# Side-chain changes in a nanobody against a putative Se/S carrier protein

A proline on a β-strand sits among the hydrophobic residues of the site considered here, with a helix and a short loop completing the surface. The target is a putative Se/S carrier protein-like domain-containing protein from Chloroflexota, and the binder is a nanobody (VHH), numbered sequentially along its chain.

Target sequence: MAKTFSVLLFHTSSHAIRAEKLLEEKGTACKLIPVPRHLSSDCGVCVRVRRQDRDKAEKLLEGAGVEVVEVHDL

Starting nanobody: QVQLQESGGGVVGPGGSLRLACAFSGRTPSIFEIAWFRQTPGEERDFVAAIRWSDGKTSYGDFVEGRFTITRDNAKNTVNLQMNFLKPEDTADYYCAAFVLSDGGRLSLYWGQGTQVTVSS

The two are predicted to dock like this:
């Protein structure tokens, strides 16, 4: 299957919660999920977006001051 | 659904200790993580501590500086936050939250009602 989703990793669950809230407020579909097992992260919670929304989501979060640590296409 | 109830808040002098408890019920096998947050009026909730259910891994906010300890008590379905060496800056409403796995592999977030901690002389 072609890559359908991307995950955004954060420093803390607080960052992940803020990110989900902001993206939902801006109309970008997203979900909080556990960090996939093949990825390493100190924070066990991440935000999943559609792959097509990855770049838009990163820009929205950057503009709001929510730092994204890593981005991975699934 | 998961329901959460905090307890243990109160008034204590600087340098004192409090032990907060978060009692939870409902779909406990689905809990991924329980966390504590705090909030002062007009501000966003700040991350305090978390414990991951599968392996007991803990994490803490930077301001904790080793003063707080999160633990779980499976027999009582509670998560505790031992708070030592309290400072006036720790004054806030403290909330527990549960990240719960749901169908489709996503996490749903549930909040308790909060318990007030006041550190004053």
């Amino acid at each position: 299957m072609a890559k359908t989703f991307s995950v955004l990793l954060f420093h803390t669950s607080s960052h992940a919660i803020r990110a989900e809230k902001l993206l939902e407020e801006k109309g970008t579909a997203c979900k909080l999920i556990p960090v996939p097992r093949h990825l390493s992260s100190d924070c066990g919670v991440c935000v999943r977006v559609r792959r097509q929304d990855r770049d838009k989501a990163e820009k929205l979060l950057e503009g709001a001051g929510v730092e994204v640590v890593e981005v991975h296409d699934l | 659904q998961v329901q959460l109830q905090e307890s243990g808040g109160g008034v204590v002098g600087p340098g004192g200790s409090l032990r907060l408890a978060c009692a939870f019920s409902g779909r406990t096998p689905s809990i991924f993580e329980i966390a504590w947050f705090r909030q002062t009026p007009g501000e966003e909730r700040d991350f305090v501590a978390a414990i991951r259910w599968s392996d007991g891994k803990t994490s803490y906010g930077d301001f904790v500086e080793g003063r707080f300890t999160i633990t779980r008590d499976n027999a009582k379905n509670t998560v505790n936050l031992q708070m030592n060496f309290l400072k006036p800056e720790d004054t806030a409403d403290y909330y527990c939250a549960a990240f719960v796995l749901s169908d489709g592999g996503r996490l749903s977030l549930y909040w308790g009602q909060g318990t007030q901690v006041t550190v004053s002389s």

All structures and binding effects below are model predictions, and experiments might show something different.

At the start, the binder's F32 in CDR1 rests on target P34 and G44. From CDR3, F99 covers target I17 and V45, L101 meets P34, R106 lies against K31, and L107 runs alongside the strand from L32 to P34. Framework residues F37 and F47 face the helix and its preceding loop. Each candidate is compared with the parent, the best design so far, and its changes are kept only if it improves on that parent.

## F99Y

F99Y in CDR3 decreases predicted affinity. The parent's phenylalanine lies on target I17 and V45, whereas the tyrosine candidate cannot be placed reliably. These nonpolar side chains probably leave the added hydroxyl without room or a hydrogen-bond partner.

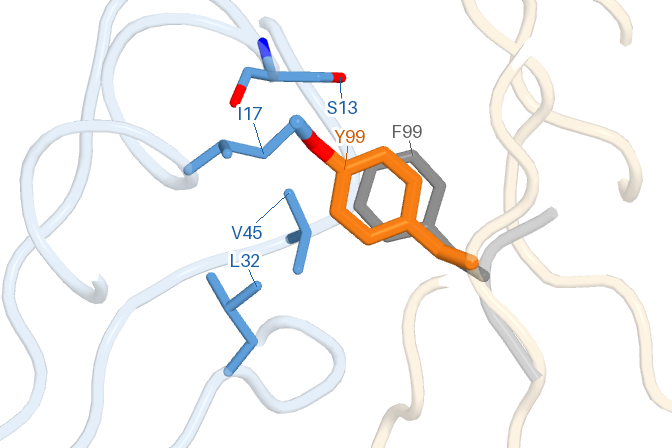
F99Y near target S13, I17, L32 and V45, with the old side chain gray, the new one orange and target residues blue. Throughout, dashed lines are the polar contacts of just the one model drawn; some don't hold up in repeat predictions, and the text doesn't count them.

## E33D/L107Y

The E33D/L107Y candidate is inferior by the score. Binder E33 only grazes the target, but L107 forms a backbone-to-backbone hydrogen bond with target L32 and contacts L32, I33, P34 and V45. No dependable pose emerges. Tyrosine may be too bulky here, although the two changes are not separated.

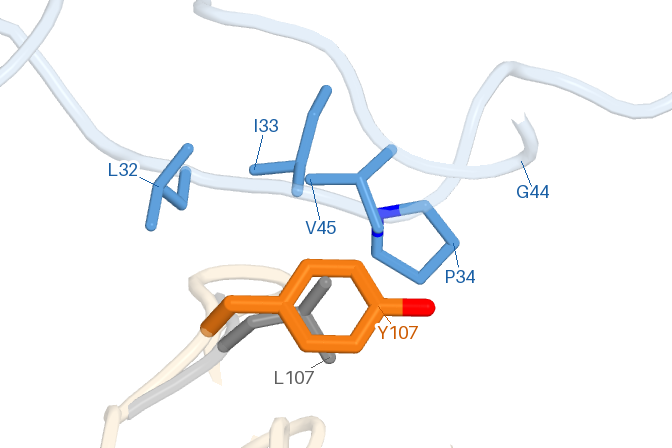
L107Y, overlaid on the parent's pose, with target L32, I33, P34 and V45.

## R106Y

With R106Y in CDR3, predicted affinity increases greatly. Arginine places a positive charge close to target K31, which is also positive. Tyrosine still lies against that lysine but is neutral, so relief of repulsion is the likely explanation. This candidate becomes the parent.

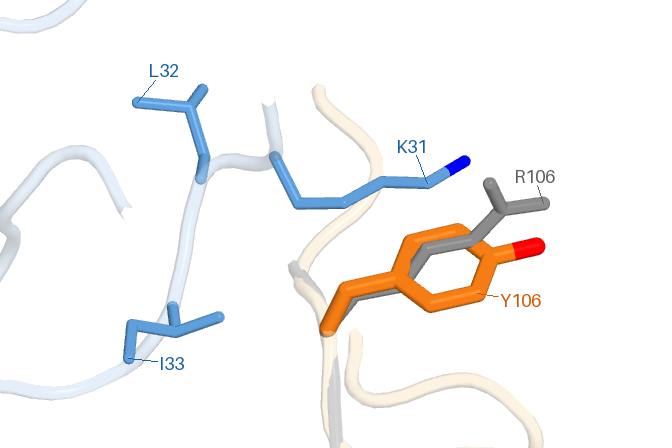
R106Y beside target K31, L32 and I33.

## F32Y/D55S

F32Y/D55S is predicted to stabilize the complex. The binder's ring keeps its contacts with target P34 and G44, and now also hydrogen-bonds to the G44 backbone. Position 55 in CDR2 has no persistent contact before or after, making the new bond the more plausible cause. Both changes are carried forward.

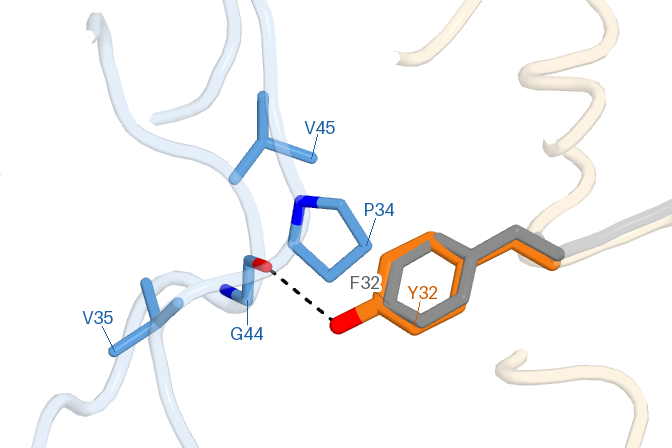
F32Y with target P34, V35, G44 and V45.

## Y32F/E33W/F99V

Y32F/E33W/F99V is expected to be a much weaker binder. It removes the hydroxyl that bonds to target G44, puts a large indole at a marginal contact, and shrinks the side chain covering target S13, I17 and V45. Any of these could explain why its placement is uncertain.

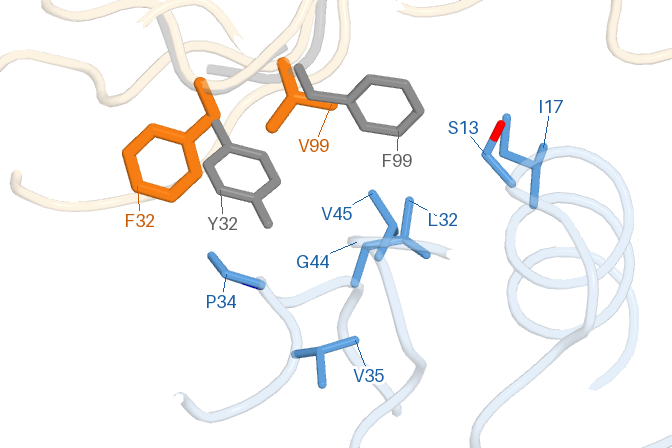
F99V and Y32F, overlaid on the parent's pose, with target I17, P34, G44 and V45.

## L101S/Y106E/L107R

Predicted affinity falls sharply with L101S/Y106E/L107R, and no reliable arrangement is found. Two leucines that cover the target strand around P34 become polar or charged. Glutamate could in principle attract target K31, but any such benefit appears to be outweighed by the lost hydrophobic contact.

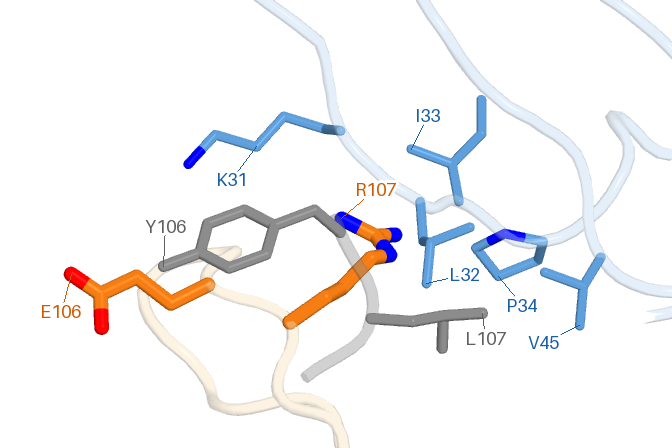
L107R and Y106E, overlaid on the parent's pose, with target K31, L32, I33 and P34.

## G104D/G105D/Y106T

G104D/G105D/Y106T, all in CDR3, is superior by the score. T106 contacts target I33 as well as K31, while D104 makes no lasting contact and D105, like the glycine before it, only brushes I33 and P34. The added contact may help, as may negative charge near a lysine, but no change is isolated. All three enter the new parent.

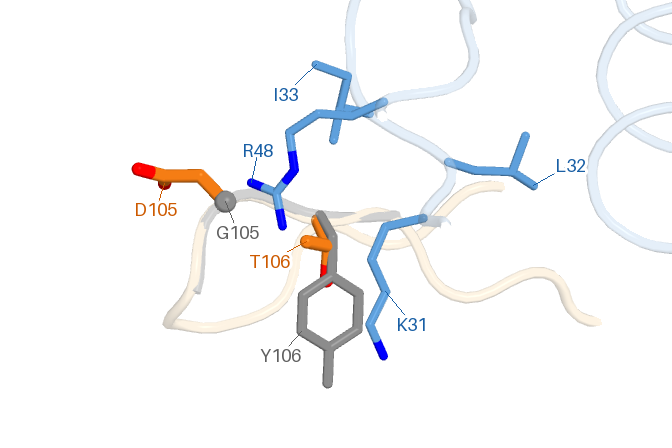
Y106T and G105D with target K31, L32, I33 and R48.

## Y32R/F99Y/L107Y

Y32R/F99Y/L107Y is predicted to destabilize the complex severely. The nanobody adopts a different pose, in which its R32 has no steady partner. Y99 leaves target I17 and V45 for C43, G44 and a hydrogen bond to the S41 backbone, while Y107 leaves the strand for S41 and D42. These loop contacts seem a poor replacement for the hydrophobic ones.

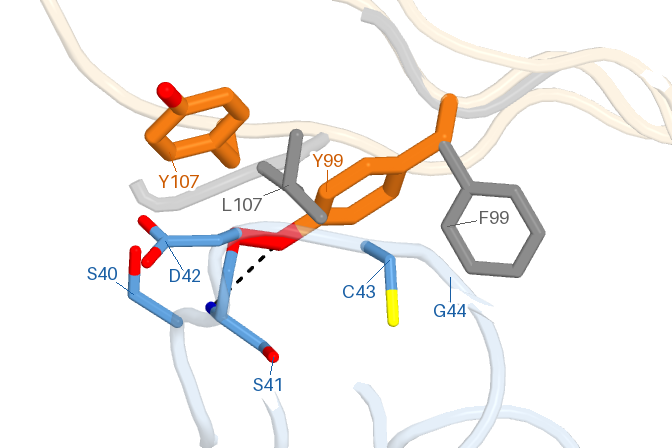
F99Y and L107Y, with the parent overlaid on the new pose, beside target S41, D42, C43 and G44.

## S59E/F99W/L101W

A large decrease in predicted affinity follows S59E/F99W/L101W, which yields no trustworthy pose. The tryptophans may crowd the surface at target I17, V45 and P34. In CDR2, glutamate replaces a serine that skims target D42, possibly bringing like charges together.

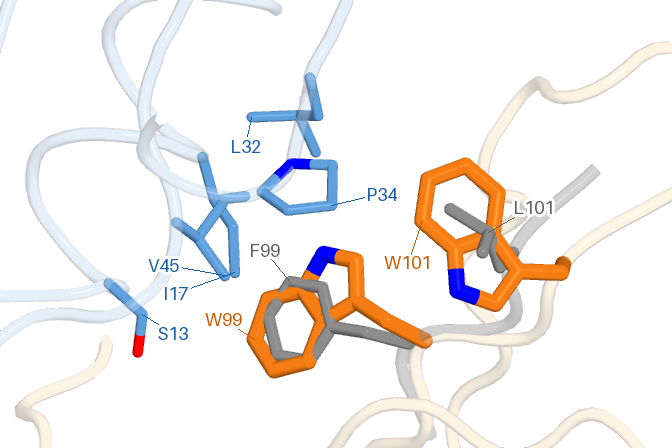
F99W and L101W, overlaid on the parent's pose, with target I17, P34 and V45.

## E33H/F99Y/L107W

By the score, E33H/F99Y/L107W is far inferior. Binder E33 has only faint contact with the target, but F99 and L107 both bear on target V45, and enlarging them together may overfill that space. The candidate has no well-defined pose in which to check this.

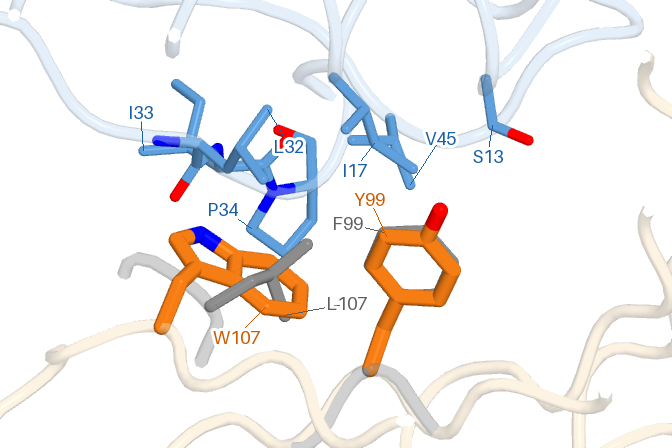
L107W and F99Y, overlaid on the parent's pose, with target I17, L32, P34 and V45.

## P29F/D105G/S108P

P29F/D105G/S108P is expected to bind far more weakly, and its position on the target is unresolved. Contacts do not explain this, since binder P29 and S108 have no steady ones and D105 only slight ones. Proline next to L107 might distort the backbone that pairs with target L32.

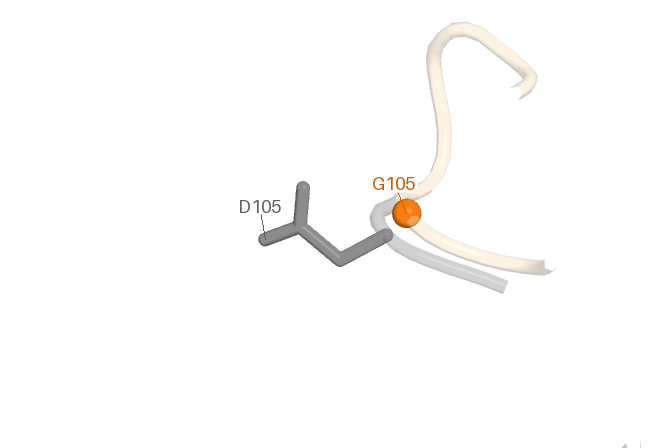
D105G, overlaid on the parent's pose, with no target residue close enough to be drawn.

## R52Q/L101V/T106Q

Predicted affinity drops steeply for R52Q/L101V/T106Q. Binder position 52 still grazes target G44, the shorter V101 loses P34, and Q106 hydrogen-bonds to K31 but gives up I33. Elsewhere, binder Y32 and K57 gain contacts with target V45 and S41, while framework F37 and R45 lose theirs with S13 and S14. The new bonds apparently do not repay the losses.

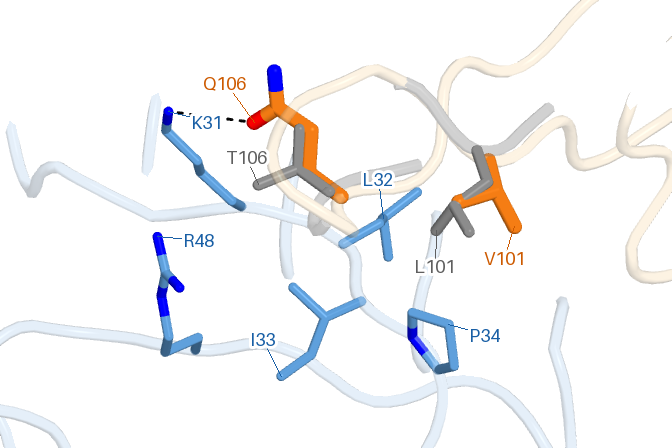
T106Q and L101V with target K31, I33 and P34.

## Y32V

Y32V alone is predicted to destabilize the complex greatly. Valine still touches target P34 and G44, but the hydrogen bond to G44 disappears and the pose shifts. Binder K57 gains a bond to the target S41 backbone, while F37 loses S13 and both R45 and F47 lose their backbone hydrogen bonds to S14. The tyrosine thus seems to help orient the whole nanobody.

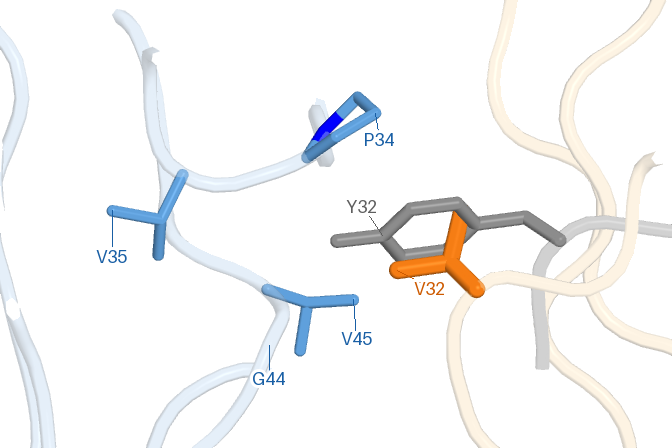
Y32V with target P34, V35, G44 and V45.

## R52F/F99Y/L107Q

R52F/F99Y/L107Q proves far inferior by the score and cannot be placed with confidence. Binder R52 is peripheral, just reaching target G44. The other changes put polar groups against the nonpolar surface of target I17, L32 and V45, and F99Y is already unfavorable on its own in the starting design.

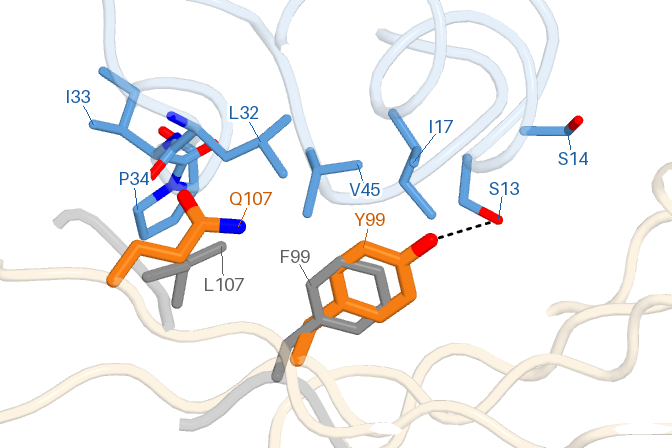
L107Q and F99Y with target I17, L32, P34 and V45.

## P29S/K57R

P29S/K57R leaves predicted affinity essentially unchanged. Binder position 29 still has no steady contact, and R57 merely skims target S41 and D42, where lysine has no lasting partner. Both appear peripheral, and the parent is retained.

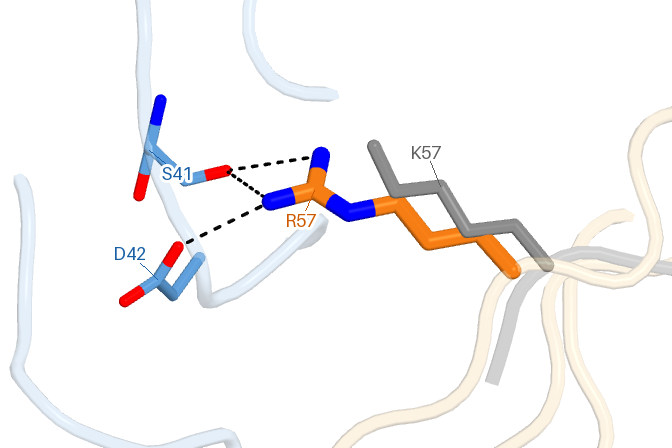
K57R near target S41 and D42.

## Y32H

With Y32H, the nanobody is expected to be a weaker binder. Histidine keeps the contact with target P34 and the hydrogen bond to the G44 backbone, but no longer packs against G44. The penalty is milder than with valine, suggesting that both the bond and the size of the ring matter.

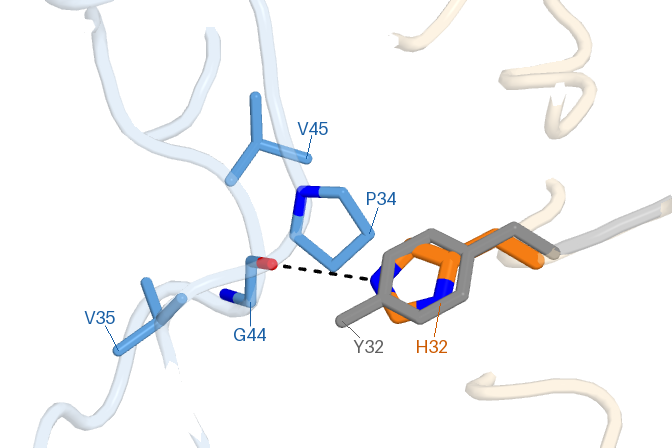
Y32H with target P34, V35, G44 and V45.

## Y32V/R52H/L101W

Y32V/R52H/L101W decreases predicted affinity substantially. Binder V32 retains only target P34. W101 spreads over I33 and P34, H52 settles on G44, and binder E33 and F47 gain contacts with G44 and S14. However, framework F37 loses target S13 and I17, and R45 loses its bond to S14. The added contacts seem unable to make up for the missing tyrosine.

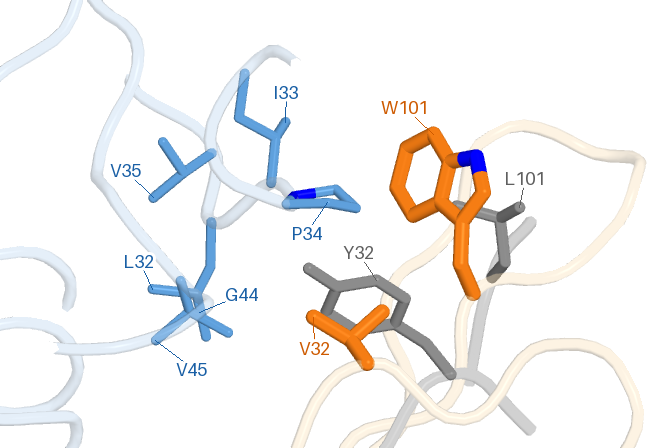
Y32V and L101W with target I33, P34, G44 and V45.

## The final design

The best design is the G104D/G105D/Y106T candidate, which differs from the start by F32Y/D55S/G104D/G105D/R106T. It is far superior to the start by the score, and its interface is predicted with confidence.

Final nanobody: QVQLQESGGGVVGPGGSLRLACAFSGRTPSIYEIAWFRQTPGEERDFVAAIRWSSGKTSYGDFVEGRFTITRDNAKNTVNLQMNFLKPEDTADYYCAAFVLSDDDTLSLYWGQGTQVTVSS

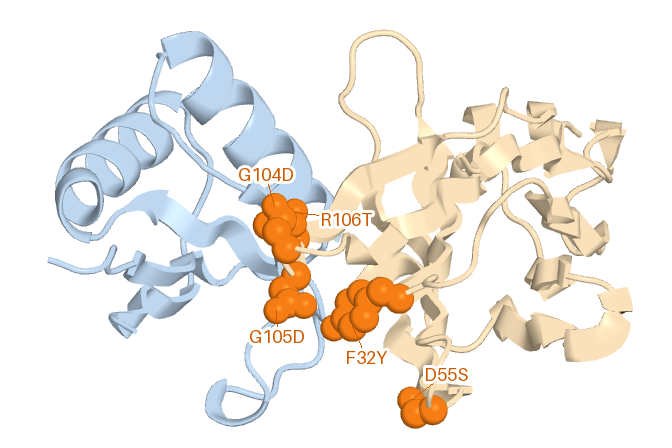
The final complex, with the target pale blue, the binder pale orange and the side chains that differ from the start as orange spheres.

## What the target wants from a binder

The predictions favor a closely fitted hydrophobic center: phenylalanine at binder position 99 over target I17 and V45, leucine at 101 on P34, and leucine at 107 paired by its backbone with L32. Larger, smaller or more polar replacements all occur in poorer candidates, although only F99Y is tested alone.

At binder position 32, tyrosine is preferred, apparently because it both covers target P34 and G44 and bonds to the G44 backbone. At 106, the predictions favor a neutral residue such as threonine or tyrosine beside target K31.

The target helix is held by binder F37, E44, R45, F47, L109 and W111. None is varied, but several poorer candidates lose framework contacts with target S13 and S14. The predictions argue against positive charge at 106, a small side chain at 32, and trading hydrophobic contact for hydrogen bonds at the edge of the site.